The target is interleukin-18 from eel (Anguilla), a cytokine of the interleukin-1 family. The site is a patch of strands rich in hydrophobic side chains, bordered by loops and charged residues.

Target sequence: MAVDEQHVKCGTIYEDEIILEVMNTGLKYDGFKADKCLTRVIQNKNKQFLVVDAGCLRFEERNKRESRKEECLFEICCYQNSDMSAGLPVILSVCDGGENRIICCYDDGNEKCVYAKLQDLPLPGYIEESNHEAIFFLQSVKEQRNCYRFKSSLWPKWFLTSEEGDDLVKLVLRKAGEDVVEGLHLLKP

Starting minibinder, 63 residues: GLSVNRVQDALYAALLARYEEDPNSLGFGERDAGRPPRSAILDRAFELALEIQRRYREAQERQ

Backbone model:
């Protein structure tokens, strides 16, 4: 409690300066400009870990050693944009069997889906579009530590979530008004 | 509009300055033991920036 309040007090002065600075400089970004990356493991509410396996994105149980394998380690690469209300723009990348992949959205004509797109080249330093298949807006969930929602940049109100199927738990896109959109937990490896 | 990434950068700078003045001021404990102070400060800046973004978003929705 007190430590968080001290951070907020420090941030209060900083917030005023940031607002002025962004109004003068940061408002020039219509697209997304690459900045920094973080490494995280991703869990659903049941503490199952997001993994990529042969291009398939699913949640599964893993012990601590297994959760540190490359297919569980997501690089969350942050981008800049000029719309703070949307959230923090990110691309999610992961390595499976030496192949780098990014989580992308697509519409197959029937439903809005996600897949692990093969990424041979370095991530782009700048994306001119104001929305993009690989960009999600990261938002915190009120009063839930380390819990974040991943909003599609392509479709308002569509978020990444986990959904239990017959045999496995899948990473899916769902619209907020139809289901309670639970966040995903970002944990340090 | 504002950029959350710019908020992160300025939060990082402010937190680092506070850490350099008093290493205990940020409440780092044994969970952060062995990690470079900059990495731990970056993580805290990330968390705080997203909380600020949430409050900003909610304020915009109320107008």

The binder lays two helices across the site, and its N-terminal backbone pairs with the target loop around Ser82 and Met84. All structures and outcomes here are computational predictions, with no experimental check.

## Mutant 1: position 8

With p.Gln8Met, the modelled interaction gets much stronger. The glutamine, in the binder's first helix, only grazes target Lys36, whereas methionine rests against target Leu88. A flexible, nonpolar side chain probably suits this hydrophobic surface better than an amide does. Binder Ala10, Ala14 and Leu42 also gain contacts, and this design becomes the baseline.

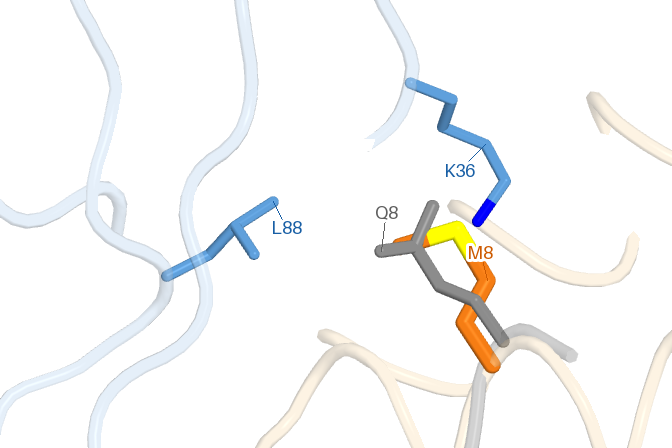
The p.Gln8Met mutation, with the old side chain gray, the new one orange, and target Lys36 and Leu88 blue. The close-ups each come from a single predicted structure, whose polar contacts are dashed; a bond that most other predictions lack is treated as absent in the text.

## Mutant 2: position 5

The mutation p.Asn5Gly leaves computed binding about level. The first helix gives up hydrogen bonds to target Asp35 and the Tyr79 backbone. New contacts may compensate, including a hydrogen bond from binder Ser3 to the backbone of target Asn81. The baseline stays.

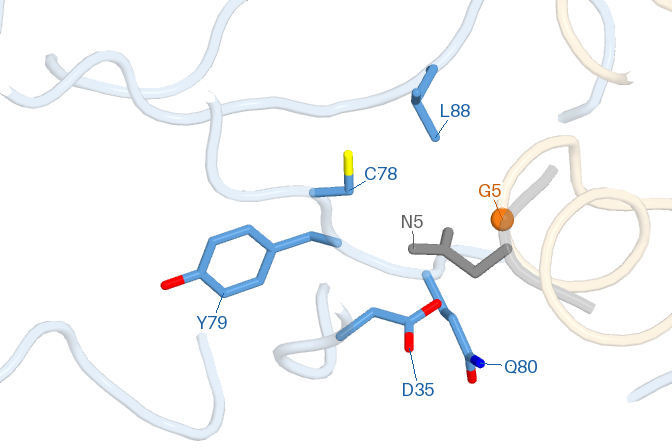
The p.Asn5Gly mutation beside target Asp35, Tyr79 and Gln80.

## Mutant 3: positions 10, 14 and 56

Together, p.Ala10Leu/p.Ala14Asp/p.Tyr56Arg are predicted to weaken binding sharply. In the baseline, the two first-helix alanines lie against the target stretch from Val8 to Ile13, while Tyr56, in the second helix, covers target Met84 and Ser85. Added bulk or charge could disturb either patch, but the mutant cannot be placed reliably on the target, so the cause stays open.

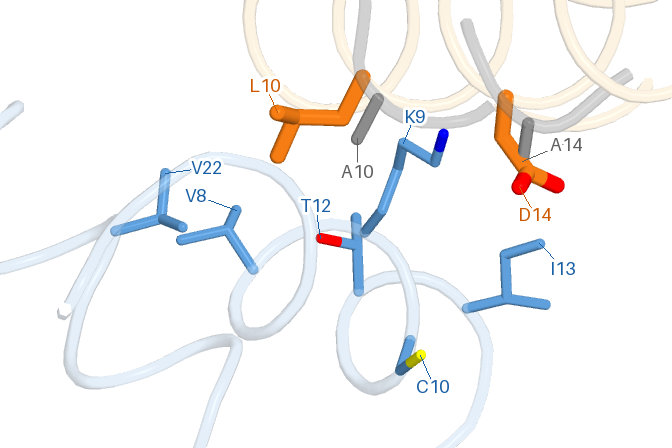
The p.Ala10Leu/p.Ala14Asp mutations with target Val8, Lys9, Cys10 and Ile13.

## Mutant 4: positions 5, 17 and 31

For p.Asn5Gly/p.Ala17Glu/p.Arg31Gln, computed binding goes up, and all three mutations enter the baseline. Glycine again sacrifices the asparagine's hydrogen bonds, while position 17 in the first helix and position 31 in a loop make no lasting target contact before or after. Binder Leu2 and Ser3 gain hydrogen bonds to the backbone of target Asp83 and Asn81, respectively, and a like-charge approach between binder Arg54 and target Lys142 disappears. Since glycine alone makes little difference, one or both of the others presumably contribute, perhaps through overall charge.

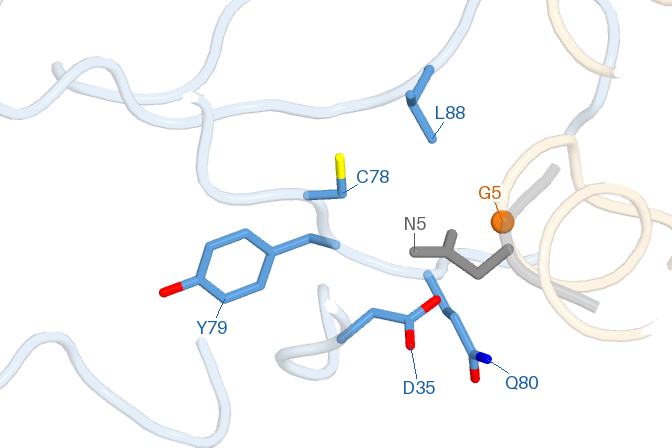
The p.Asn5Gly mutation among target Asp35, Cys78, Tyr79, Gln80 and Leu88.

## Mutant 5: position 48

Predicted binding is essentially unchanged by p.Leu48Val, which is not kept. Either side chain reaches target Ile18 from the second helix, so the shorter one seems sufficient. The charges of binder Arg54 and target Lys142 come close again, suggesting that their separation matters little.

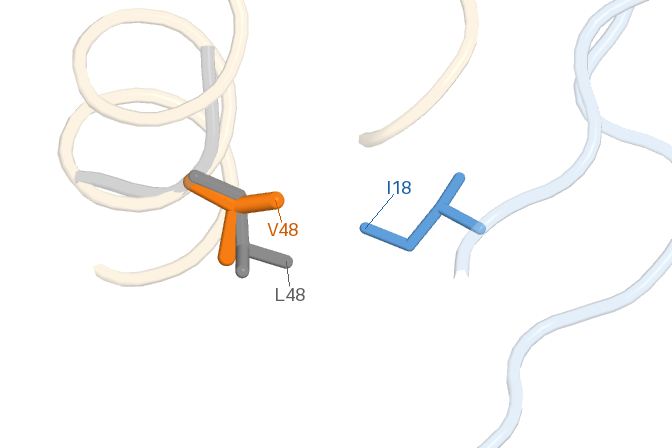
The p.Leu48Val mutation next to target Ile18.

## Mutant 6: position 10

Introducing p.Ala10Phe is predicted to diminish binding. Alanine sits against target Val8 and Lys9, but phenylalanine finds no stable partner, and binder Leu2 loses its backbone bond to target Asp83. The ring is probably too large for this close approach of helix and strand.

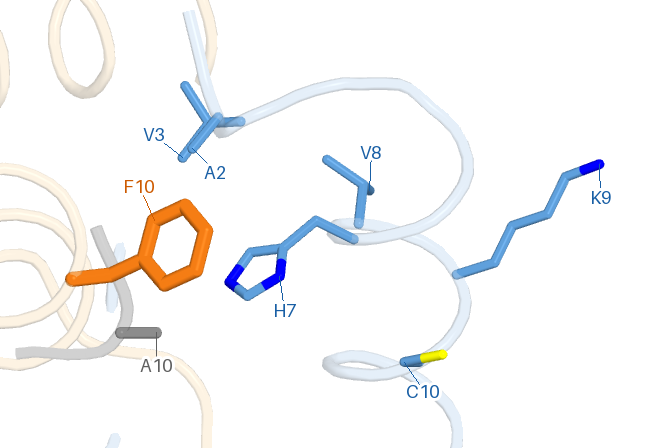
The p.Ala10Phe mutation with target Val8, Lys9 and Cys10.

## Mutant 7: position 3

With p.Ser3Leu, computed binding drops steeply. In the N-terminal loop, serine hydrogen-bonds to the backbone of target Asn81. Leucine touches target Gln6, Asn81 and Ser82 and makes a backbone bond to Gln6, but loses the serine's bond. Hydrogen bonds from binder Leu2 to target Asp83 and from binder Gln53 to target Ser85 also go, so the larger residue may unsettle the fit along this whole loop.

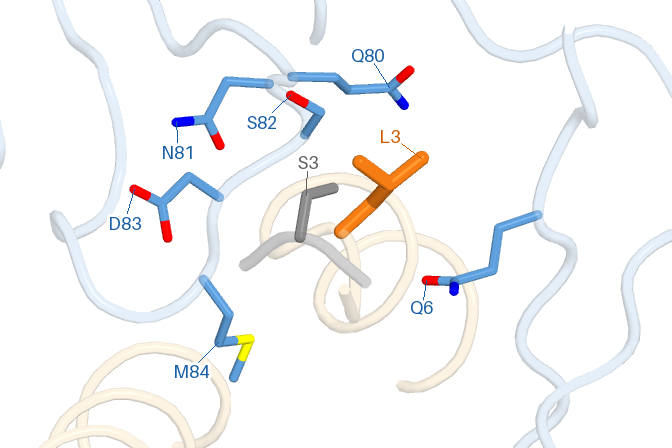
The p.Ser3Leu mutation near target Gln6, Asn81, Ser82 and Asp83.

## Mutant 8: position 47

The charge reversal p.Glu47Lys makes the modelled interaction weaker. Glutamate in the second helix forms a salt bridge with target Lys188. Lysine instead hydrogen-bonds to target Asn146, the binder shifts, and its Asp43 no longer rests on Lys188. This basic edge of the target appears to prefer an acidic partner.

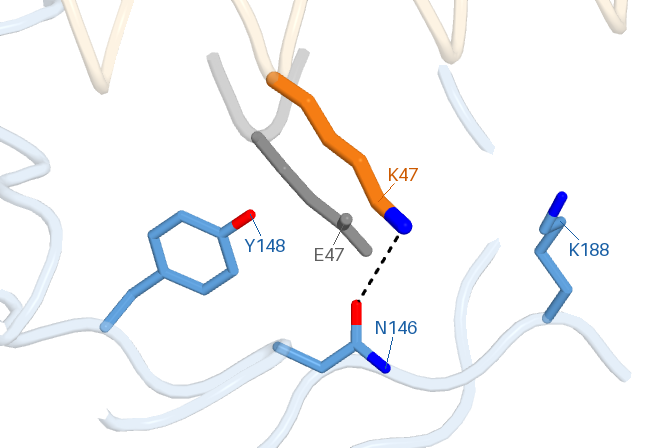
The p.Glu47Lys mutation with target Asn146, Tyr148 and Lys188.

## Mutant 9: positions 10, 14 and 47

When p.Ala10Asn/p.Ala14Arg/p.Glu47Lys are combined, predicted binding is much weaker. The binder moves, and the alanines' contacts with target Val8, Lys9 and Cys10 vanish, as does the salt bridge to target Lys188. Binder Arg14 does form a new one with target Glu21. The loss exceeds that of p.Glu47Lys alone, implicating the alanine replacements without distinguishing between them.

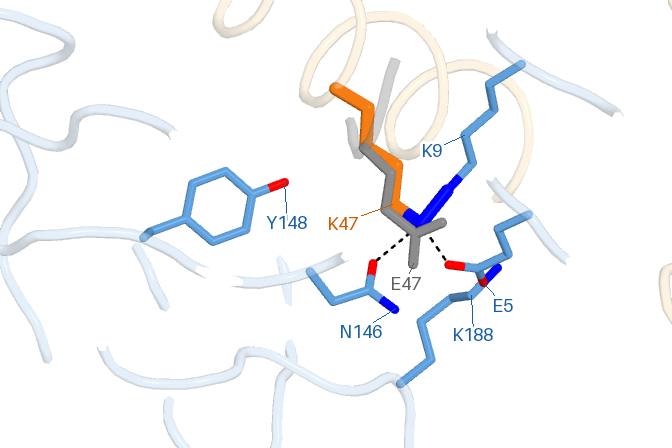
The p.Glu47Lys mutation with target Glu5, Lys9, Asn146, Tyr148 and Lys188.

## Mutant 10: position 7

The mutation p.Val7Asp is predicted to weaken binding greatly. Valine in the first helix nestles against target Leu20 and Met84, where a carboxylate would probably be costly to bury. In the altered pose, aspartate lies against target Gln80 and near the like-charged Asp35, and binder Leu2 loses its hold on target Asp83 and Met84.

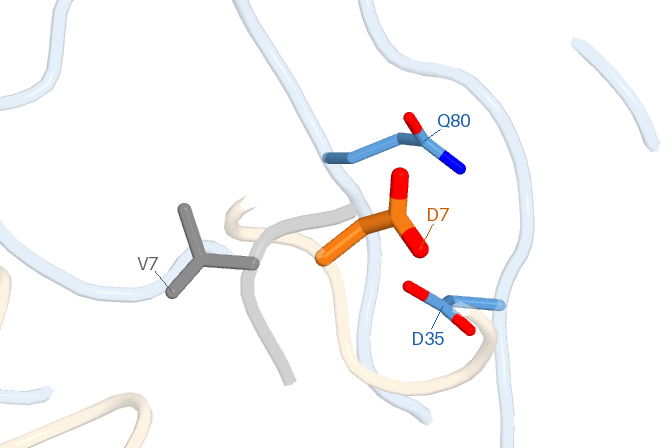
The p.Val7Asp mutation near target Asp35 and Gln80, with the old binder overlaid on the new pose.

## Mutant 11: positions 2, 3 and 9

With p.Leu2Ala/p.Ser3Asn/p.Asp9Glu, the modelled interaction gets far weaker. The N-terminal loop loses its packing against target Val22 and Met84 and its hydrogen bonds to target Asn81, Asp83 and Met84. In the first helix, Glu9 touches target Lys36 without the aspartate's salt bridge. The binder repositions, and its Val4 loses its contacts too. Release of the N-terminus is a plausible cause, though no single mutation can be blamed.

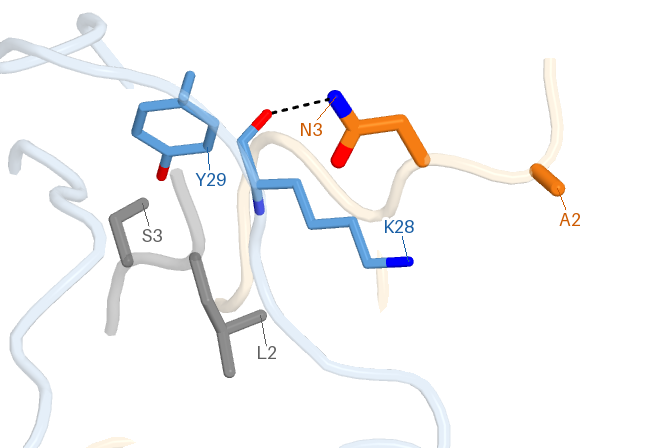
The p.Leu2Ala/p.Ser3Asn mutations with target Lys28 and Tyr29, the old binder superposed on the new pose.

## Mutant 12: position 52

After p.Ile52Met, computed binding goes down. Isoleucine in the second helix only brushes target Leu20 and Met84, while methionine settles against target Ile18 and Leu20. Binder Leu2 loses its bond to target Asp83, but the local contacts do not explain the decline.

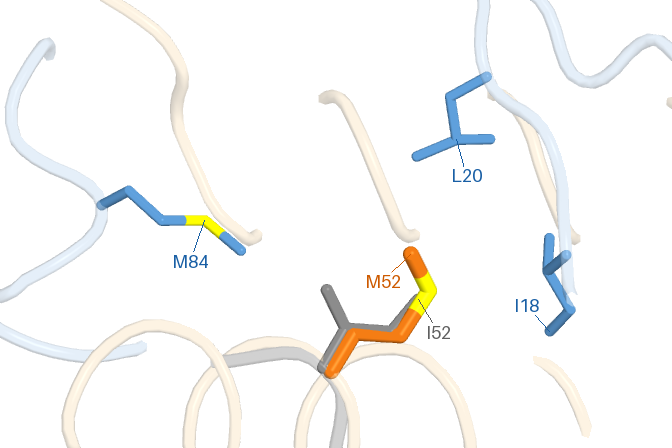
The p.Ile52Met mutation facing target Ile18, Leu20 and Met84.

## Mutant 13: position 8

Making p.Met8Trp has little effect on predicted binding, so methionine stays. Tryptophan keeps the contact with target Cys78 and adds Lys36 and Leu38, consistent with room for a large hydrophobic residue. Binder Leu2 and Ser3 lose their bonds to target Asp83 and Asn81 as new backbone bonds form to target Thr25 and Ser82. Neither lost bond therefore seems indispensable.

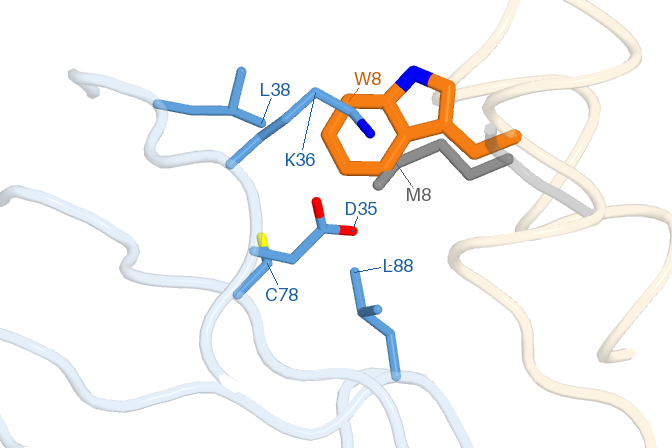
The p.Met8Trp mutation among target Lys36, Leu38, Cys78 and Leu88.

## Mutant 14: positions 6, 35 and 42

The combination p.Arg6Ala/p.Arg35Leu/p.Leu42Phe is predicted to diminish binding. In the first helix, alanine forfeits the arginine's hydrogen bond to target Tyr29 and most of its contact with target Gln80. Binder Leu35, in a loop, removes a like charge near target Arg40, and Phe42 in the second helix still meets target Lys36 and Leu38. Binder Asp9 also loses its salt bridge, and binder Phe46 leaves target Leu186. These losses may outweigh any relief of repulsion, but the mutations' effects cannot be separated.

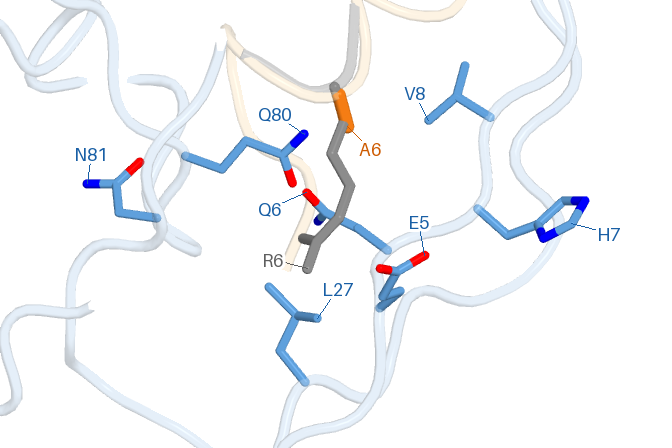
The p.Arg6Ala mutation near target Gln6, Val8 and Gln80.

## Mutant 15: positions 4, 9 and 47

For p.Val4Ser/p.Asp9Ser/p.Glu47Asp, predicted binding is weaker. In the first helix, Ser4 abandons the valine's seat on target Met84, Gly87 and Leu88, and Ser9 hydrogen-bonds to target Asp35 in place of the salt bridge to target Lys36. The shorter binder Asp47 no longer pairs with target Lys188. The binder shifts and its Leu2 leaves target Met84, and any of these changes could contribute.

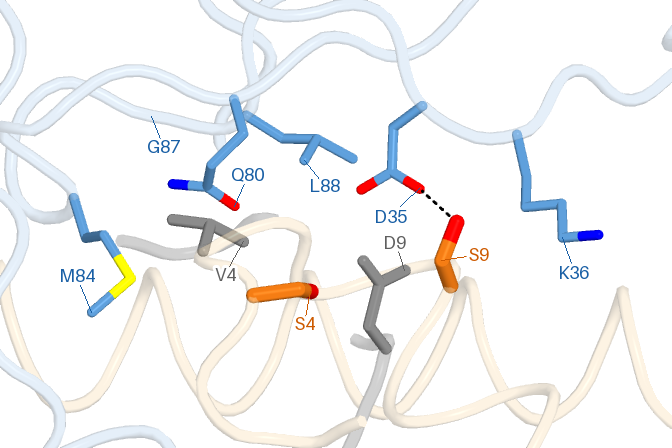
The p.Val4Ser/p.Asp9Ser mutations with target Asp35, Lys36, Met84, Gly87 and Leu88.

## What this target wants

The best design is mutant 4, which carries p.Asn5Gly/p.Gln8Met/p.Ala17Glu/p.Arg31Gln relative to the start. Its predicted binding is much stronger than the starting design's, and its interface is modelled with confidence.

Final sequence: GLSVGRVMDALYAALLERYEEDPNSLGFGEQDAGRPPRSAILDRAFELALEIQRRYREAQERQ

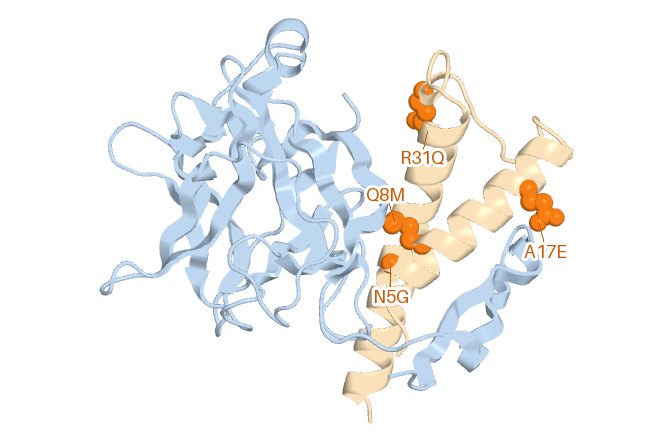
The final complex, with the target pale blue, the binder pale orange, and side chains that differ from the start as orange spheres.

The predictions favor a hydrophobic centre. The clearest lesson is binder position 8, near target Cys78 and Leu88, where methionine far outperforms glutamine and tryptophan serves about as well as methionine. Binder Leu2, Val4 and Val7 gather around target Met84, and an acid at position 7 is strongly disfavored. Binder Phe46 and Leu50 cover target Leu88, Leu138 and Tyr148, while binder Gln53 hydrogen-bonds to the Met84 loop, though no mutant tests these three.

Around that centre, the predictions favor a binder with a small, polar serine at position 3, alanine at 10, and glutamate at 47 to meet target Lys188. Support for keeping binder Arg6, Asp9 and Ala14 comes only from combined mutations. Changes to avoid are bulk at positions 3 and 10, lysine at 47 and methionine at 52, along with those that pull the N-terminal backbone away from the target's Met84 loop.